One arginine stands out in this site on the deoxyribodipyrimidine photo-lyase from Vibrio, a positive charge on a strand amid largely nonpolar side chains. The binder facing it is a nanobody of 117 residues.

Target sequence: MKLVWLRRDLRAVDNAALNEALISGEPVCALFVATPQQWQQHDLAPIQADLIYRRLFALQEELSALNVPLLYREVATFADSVDAVQQVAVASGAKQVLANRDYELNEQKRDALAAERLQQHGIDWHSFDDKCVMAPGSV

Starting nanobody: QVQLQESGGGLVQPGGSLRLSCAASGFTIRNTIMRWYRQAPGEEREFVAFIYNEGDFINYADSVKGRFTISRDNGKNTLYLQMNSLKPEDTAVYFCVAEIFLYSESWGQGTQVTVSS

All structures and changes in binding here come from a computer model's assessment of predicted interfaces, and none is measured. Numbering runs sequentially along each chain, without an antibody scheme.

The arginine is target R73, which forms salt bridges with the binder's CDR3 residues E99 and E105. Also in CDR3, F101 and L102 lie against a target helix and the neighboring strand. I33 of CDR1 and the aromatic residues of CDR2 cover the stretch around target P69, while framework Y37 and F47 meet target A91. Each mutant is built on, and compared with, the baseline: the best design so far.

The substitution Y103R, in CDR3, is computed to be favorable. Neither the tyrosine nor the arginine holds a steady contact with the target, so the contacts do not explain the gain. R103 becomes part of the baseline.

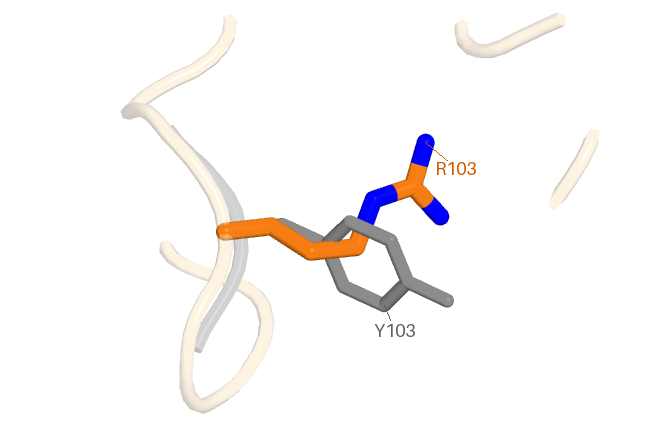
Y103R is shown with the old side chain in gray and the new one in orange, with no target residue, blue in these close-ups, near enough to be drawn. Each close-up shows one of several predicted models, with close polar atoms joined by dashes; the discussion ignores those that don't recur across predictions.

Y52D/D56S/F101W is predicted to bind much more weakly. In the baseline's CDR2, Y52 rests on target P69 and the backbone of D56 hydrogen-bonds to target N67. Binder F101 sits among target L56, F57, Q60 and L70. The mutant cannot be placed reliably on the target. A charge beside the proline or a bulkier ring against the helix could each be costly, but their effects cannot be separated.

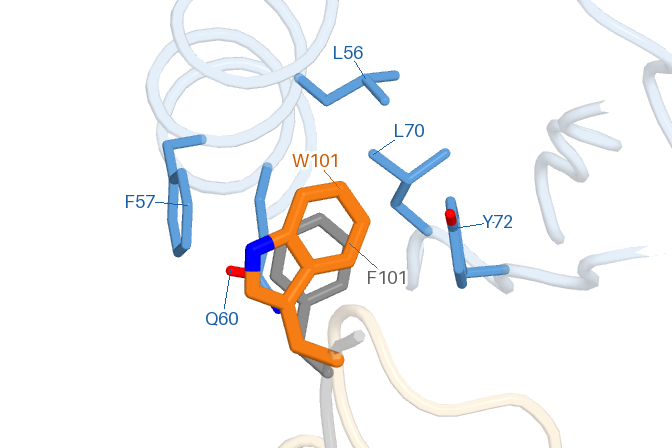
F101W is shown with target L56, F57, Q60, L70 and Y72.

For I33L, in CDR1, the predicted effect is negative. Isoleucine packs against target P69 and L71, whereas leucine, branching one carbon farther out, only grazes them here. Binder F50 also leaves target P69 and S92. New contacts appear, including binder F50 with target M1 and binder E99 with target L71, but apparently do not compensate. The cost may lie in how leucine fits with these particular neighbors.

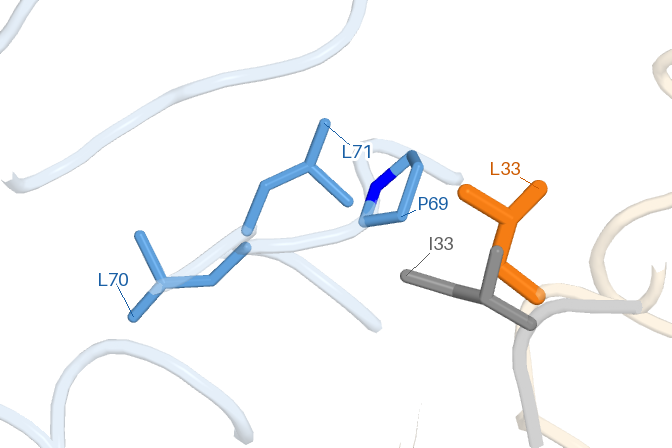
I33L is shown with target P69, L70 and L71.

F50L is computed to be strongly unfavorable. This CDR2 phenylalanine spans target C29, P69 and S92, linking three separate stretches of chain, and with leucine the model finds no dependable binding orientation. Because the substitution stands alone, the loss belongs to this position. A broad, flat ring probably fills a space that a smaller, branched side chain cannot.

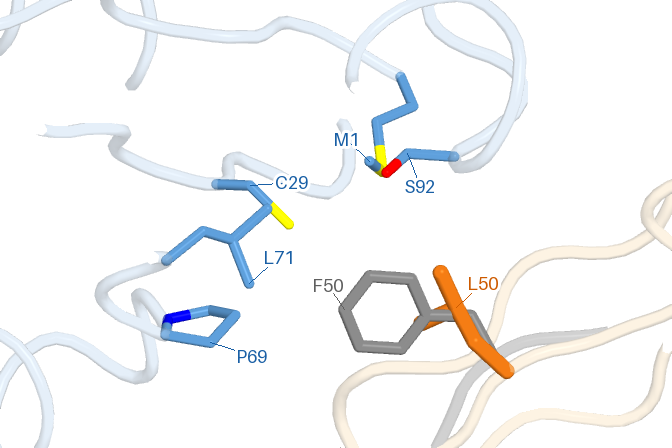
F50L is shown with target M1, C29, P69, L71 and S92.

With F57N, in CDR2, predicted binding is essentially unchanged. The binder's phenylalanine covers target M1, P27, V28, C29 and P69. Asparagine keeps only the packing on P27, but hydrogen-bonds to the backbone of V28 and N67. Nearby, binder Y52 gains target N67 and V68, while binder F50 loses target P69 and S92. The gains seem to balance the lost nonpolar contact, and the baseline keeps its phenylalanine.

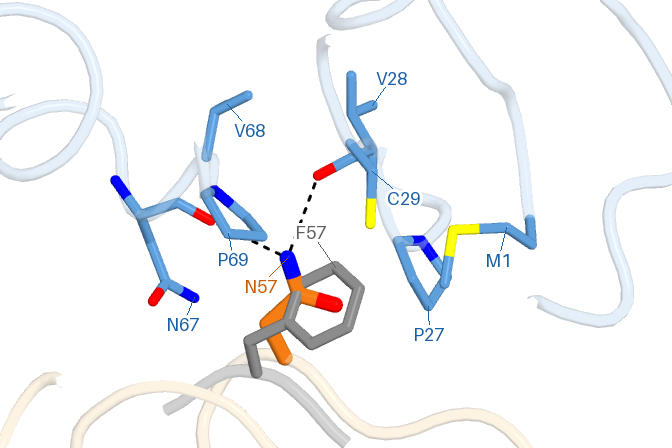
F57N is shown with target M1, P27, V28, C29, N67, V68 and P69.

R35V/N59L/L102V is predicted to bind more weakly. Valine at CDR1 position 35 removes a positive charge close to target R73, but makes no steady contact itself. Leucine at CDR2 position 59 still touches target M1, yet its side chain cannot replace the hydrogen bond to the S92 backbone. At 102, contact moves from target Y53 and F57 to L56 and L70, with Y72 retained. Framework packing on target A91, S92 and G93 also thins. Together these losses may outweigh any relief of repulsion.

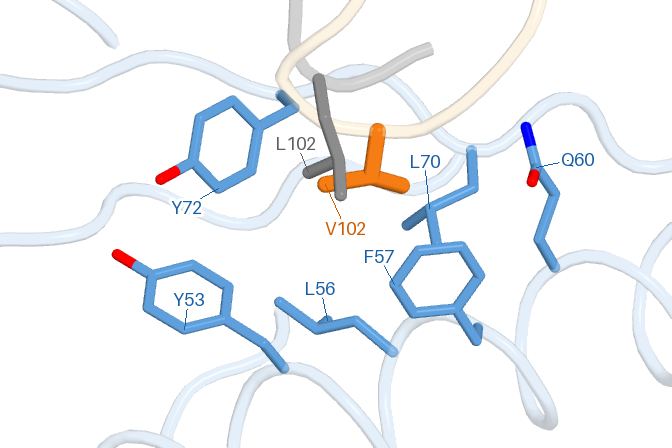
L102V is shown with target Y53, L56, F57, Q60, L70 and Y72.

The predicted effect of N53D/F57L/L102S is strongly negative, and no convincing complex emerges. In the baseline, CDR2 residue N53 hydrogen-bonds to target N67, binder F57 covers the patch around target P27, and binder L102 lies against target Y53, F57 and Y72. Aspartate lacks the amide's hydrogen-bond donor, leucine covers less than phenylalanine, and serine offers little to aromatic rings. Any of these could contribute.

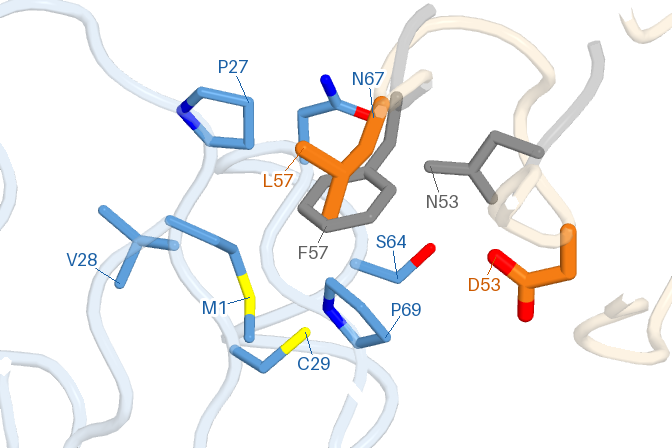
F57L and N53D, laid onto the baseline's pose, are shown with target M1, P27, V28, C29, S64, N67 and P69.

F57Y/N59V/E99L is also computed to be highly unfavorable, with no trustworthy pose to inspect. Binder E99 normally pairs with target R73 and hydrogen-bonds to the Y72 backbone, and a leucine side chain can do neither. Valine likewise removes the amide with which binder N59 reaches the target S92 backbone. Stripping two polar anchors is a plausible cause, and the tyrosine's added hydroxyl cannot be judged separately.

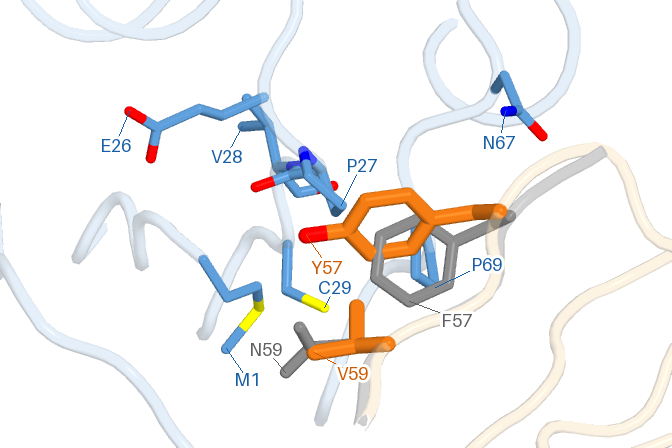
F57Y and N59V, laid onto the baseline's pose, are shown with target M1, E26, P27, V28, C29, N67 and P69.

Weaker binding is predicted for N59T/E99Q/F101Y. The binder shifts on the target, and T59 only brushes target M1 and S92. Neutral Q99 gives up the salt bridge to target R73 and the bond to the Y72 backbone, bonding to the L70 backbone instead. Y101 holds none of the phenylalanine's contacts steadily. Even chemically conservative substitutions can thus, in combination, loosen several parts of an interface.

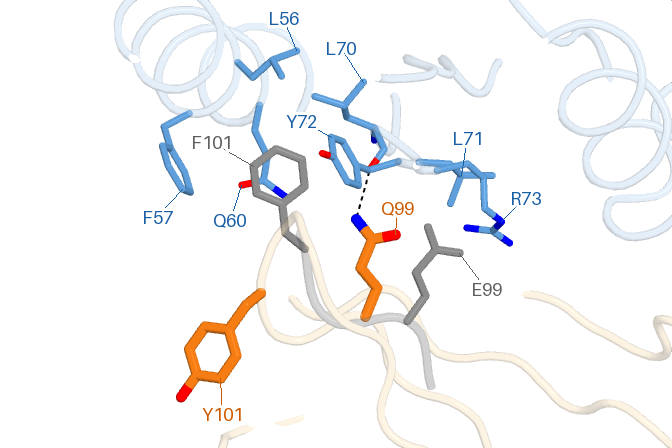
F101Y and E99Q are shown with target L56, F57, Q60, L70, L71, Y72 and R73.

For I58P/E99D/F101W, the predicted effect is large and negative, and the binder's placement becomes uncertain. I58 of CDR2 scarcely reaches target P27, but proline there could distort the binder's backbone. Aspartate keeps the charge facing target R73 on a shorter side chain. Tryptophan at 101 appears in a second heavy loss, which suggests crowding against the helix, although it is not tested alone.

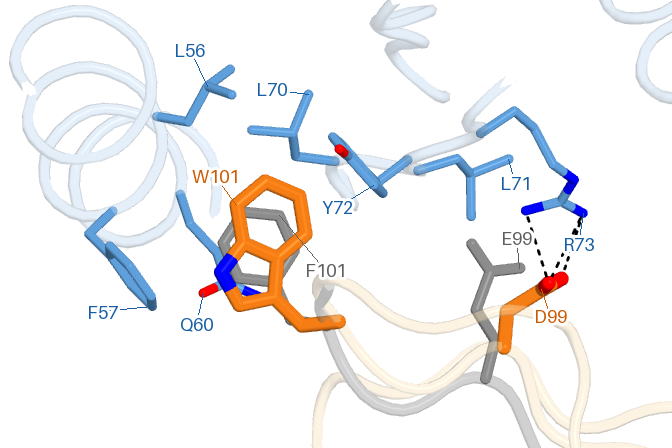
F101W and E99D are shown with target L56, F57, Q60, L70, L71, Y72 and R73.

Y52N/N53P/N59S, all within CDR2, is predicted to bind far more weakly. It removes the ring on target P69, the amide bonded to target N67, and the amide bonded to the target S92 backbone. Proline also restricts the shape of the loop. No reliable pose remains, so these are inferences from the baseline's contacts.

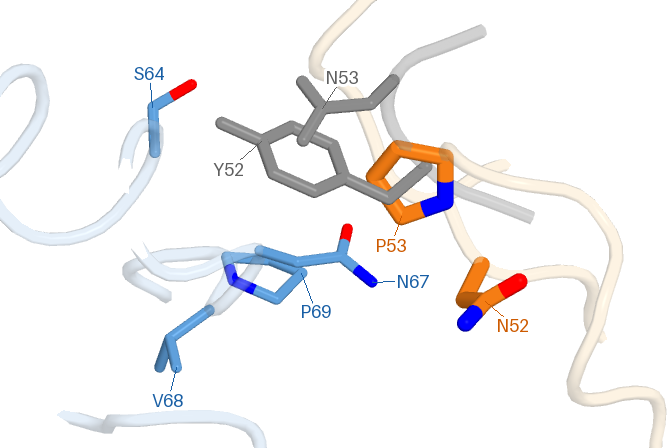
Y52N and N53P are shown with target S64, N67, V68 and P69.

D56S/N59S/L102Y is computed to be very unfavorable and also yields no settled complex. Binder D56 bonds to target N67 through its backbone, which serine could in principle preserve. Serine at 59, however, may be too short to reach target S92, and tyrosine at 102 may be too large for the space beside target Y53, F57 and Y72.

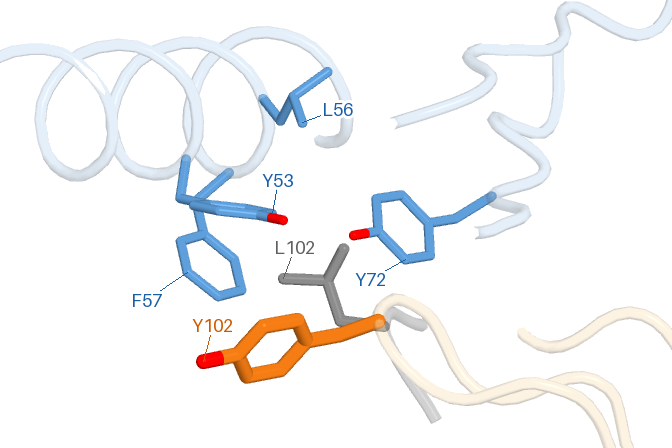
L102Y is shown with target Y53, L56, F57 and Y72.

The mutant F50I/Y52L/L102M has a strongly negative predicted effect, and the model cannot position it with confidence. All three new side chains are hydrophobic, but both CDR2 rings on target P69 are gone, and flexible methionine replaces the leucine against the target's aromatic cluster. The result agrees with F50L and suggests that shape matters here as well as hydrophobicity.

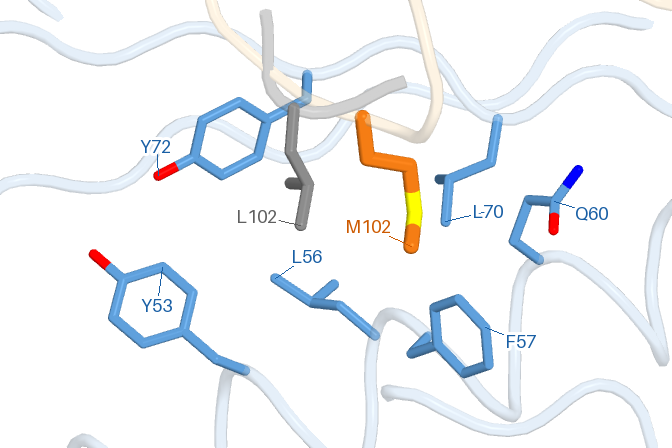
L102M is shown with target Y53, L56, F57, Q60, L70 and Y72.

R30K/I33L/F57N is predicted to bind much more tightly. Position 30, in CDR1, has no steady target contact with either side chain. Binder N57 again trades broad packing for hydrogen bonds to the backbone of target V28 and N67, and this time L33 packs properly on target P69 and L71. Binder F50 moves from target P69 to M1 without losing S92, while binder Y52 adds target N67 and V68.

Alone, I33L is computed to be unfavorable and F57N neutral, so the substitutions appear to depend on one another. The smaller residue at 57 may let the leucine settle, though a role for K30 cannot be excluded. All three enter the baseline.

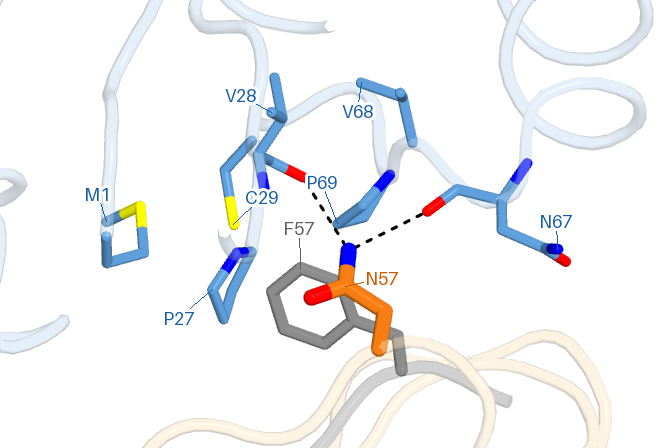
F57N is shown with target M1, P27, V28, C29, N67, V68 and P69.

N53G/E99D/S104G is computed to be favorable. Glycine at binder position 53 gives up hydrogen bonds to target N67 and the S64 backbone, leaving only a light touch on N67. D99 preserves both the packing on target L71 and the salt bridge to R73, so aspartate can serve here despite its presence in an earlier loss. In CDR3, G104 just reaches target R73, where serine has no steady contact. These contacts do not account for the gain, although the glycines might let the loops relax. All three substitutions are kept.

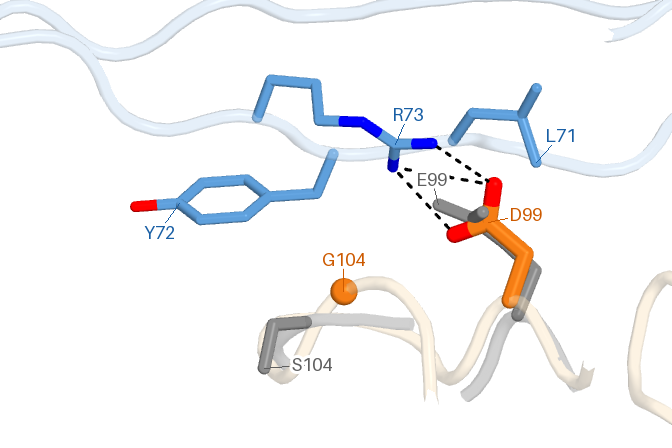
E99D and S104G are shown with target L71, Y72 and R73.

This mutant is the best design overall. It carries R30K/I33L/N53G/F57N/E99D/Y103R/S104G, has a confidently modelled interface, and is predicted to bind much more tightly than the starting nanobody.

Final nanobody: QVQLQESGGGLVQPGGSLRLSCAASGFTIKNTLMRWYRQAPGEEREFVAFIYGEGDNINYADSVKGRFTISRDNGKNTLYLQMNSLKPEDTAVYFCVADIFLRGESWGQGTQVTVSS

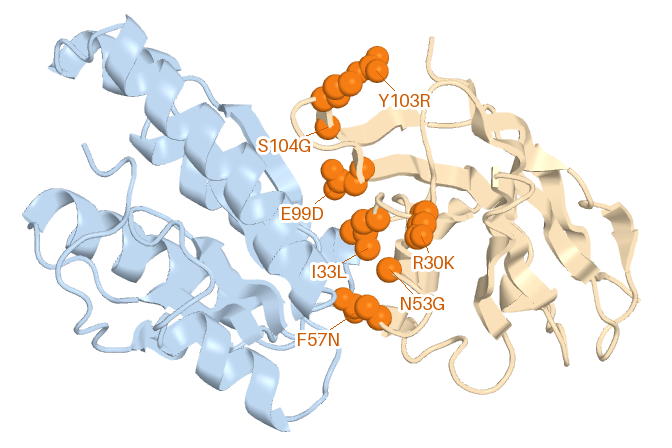
The whole final complex is shown with the target in pale blue, the binder in pale orange, and the side chains that differ from the start as orange spheres.

For this target, the predictions favor a nonpolar center with polar anchors around it. The binder's F50 has the clearest support, reaching target M1, C29 and S92. Y52 and an aliphatic residue at 33 cover target P69, while F101 and L102 fit against the helix bearing target F57. Framework Y37 and F47 hold target A91, and binder D62 pairs with target K95, though these three are never varied.

At the edges, the predictions favor acidic side chains at binder 99 and 105 facing target R73, and asparagines at binder 57 and 59 bonding to the target backbone. L33 and N57 are best taken together, along with K30. The changes to avoid are an aliphatic replacement for F50 and, less certainly because they occur only in combinations, loss of the ring at 52, a larger ring at 101, loss of the charge at 99, and replacement of N59 or L102.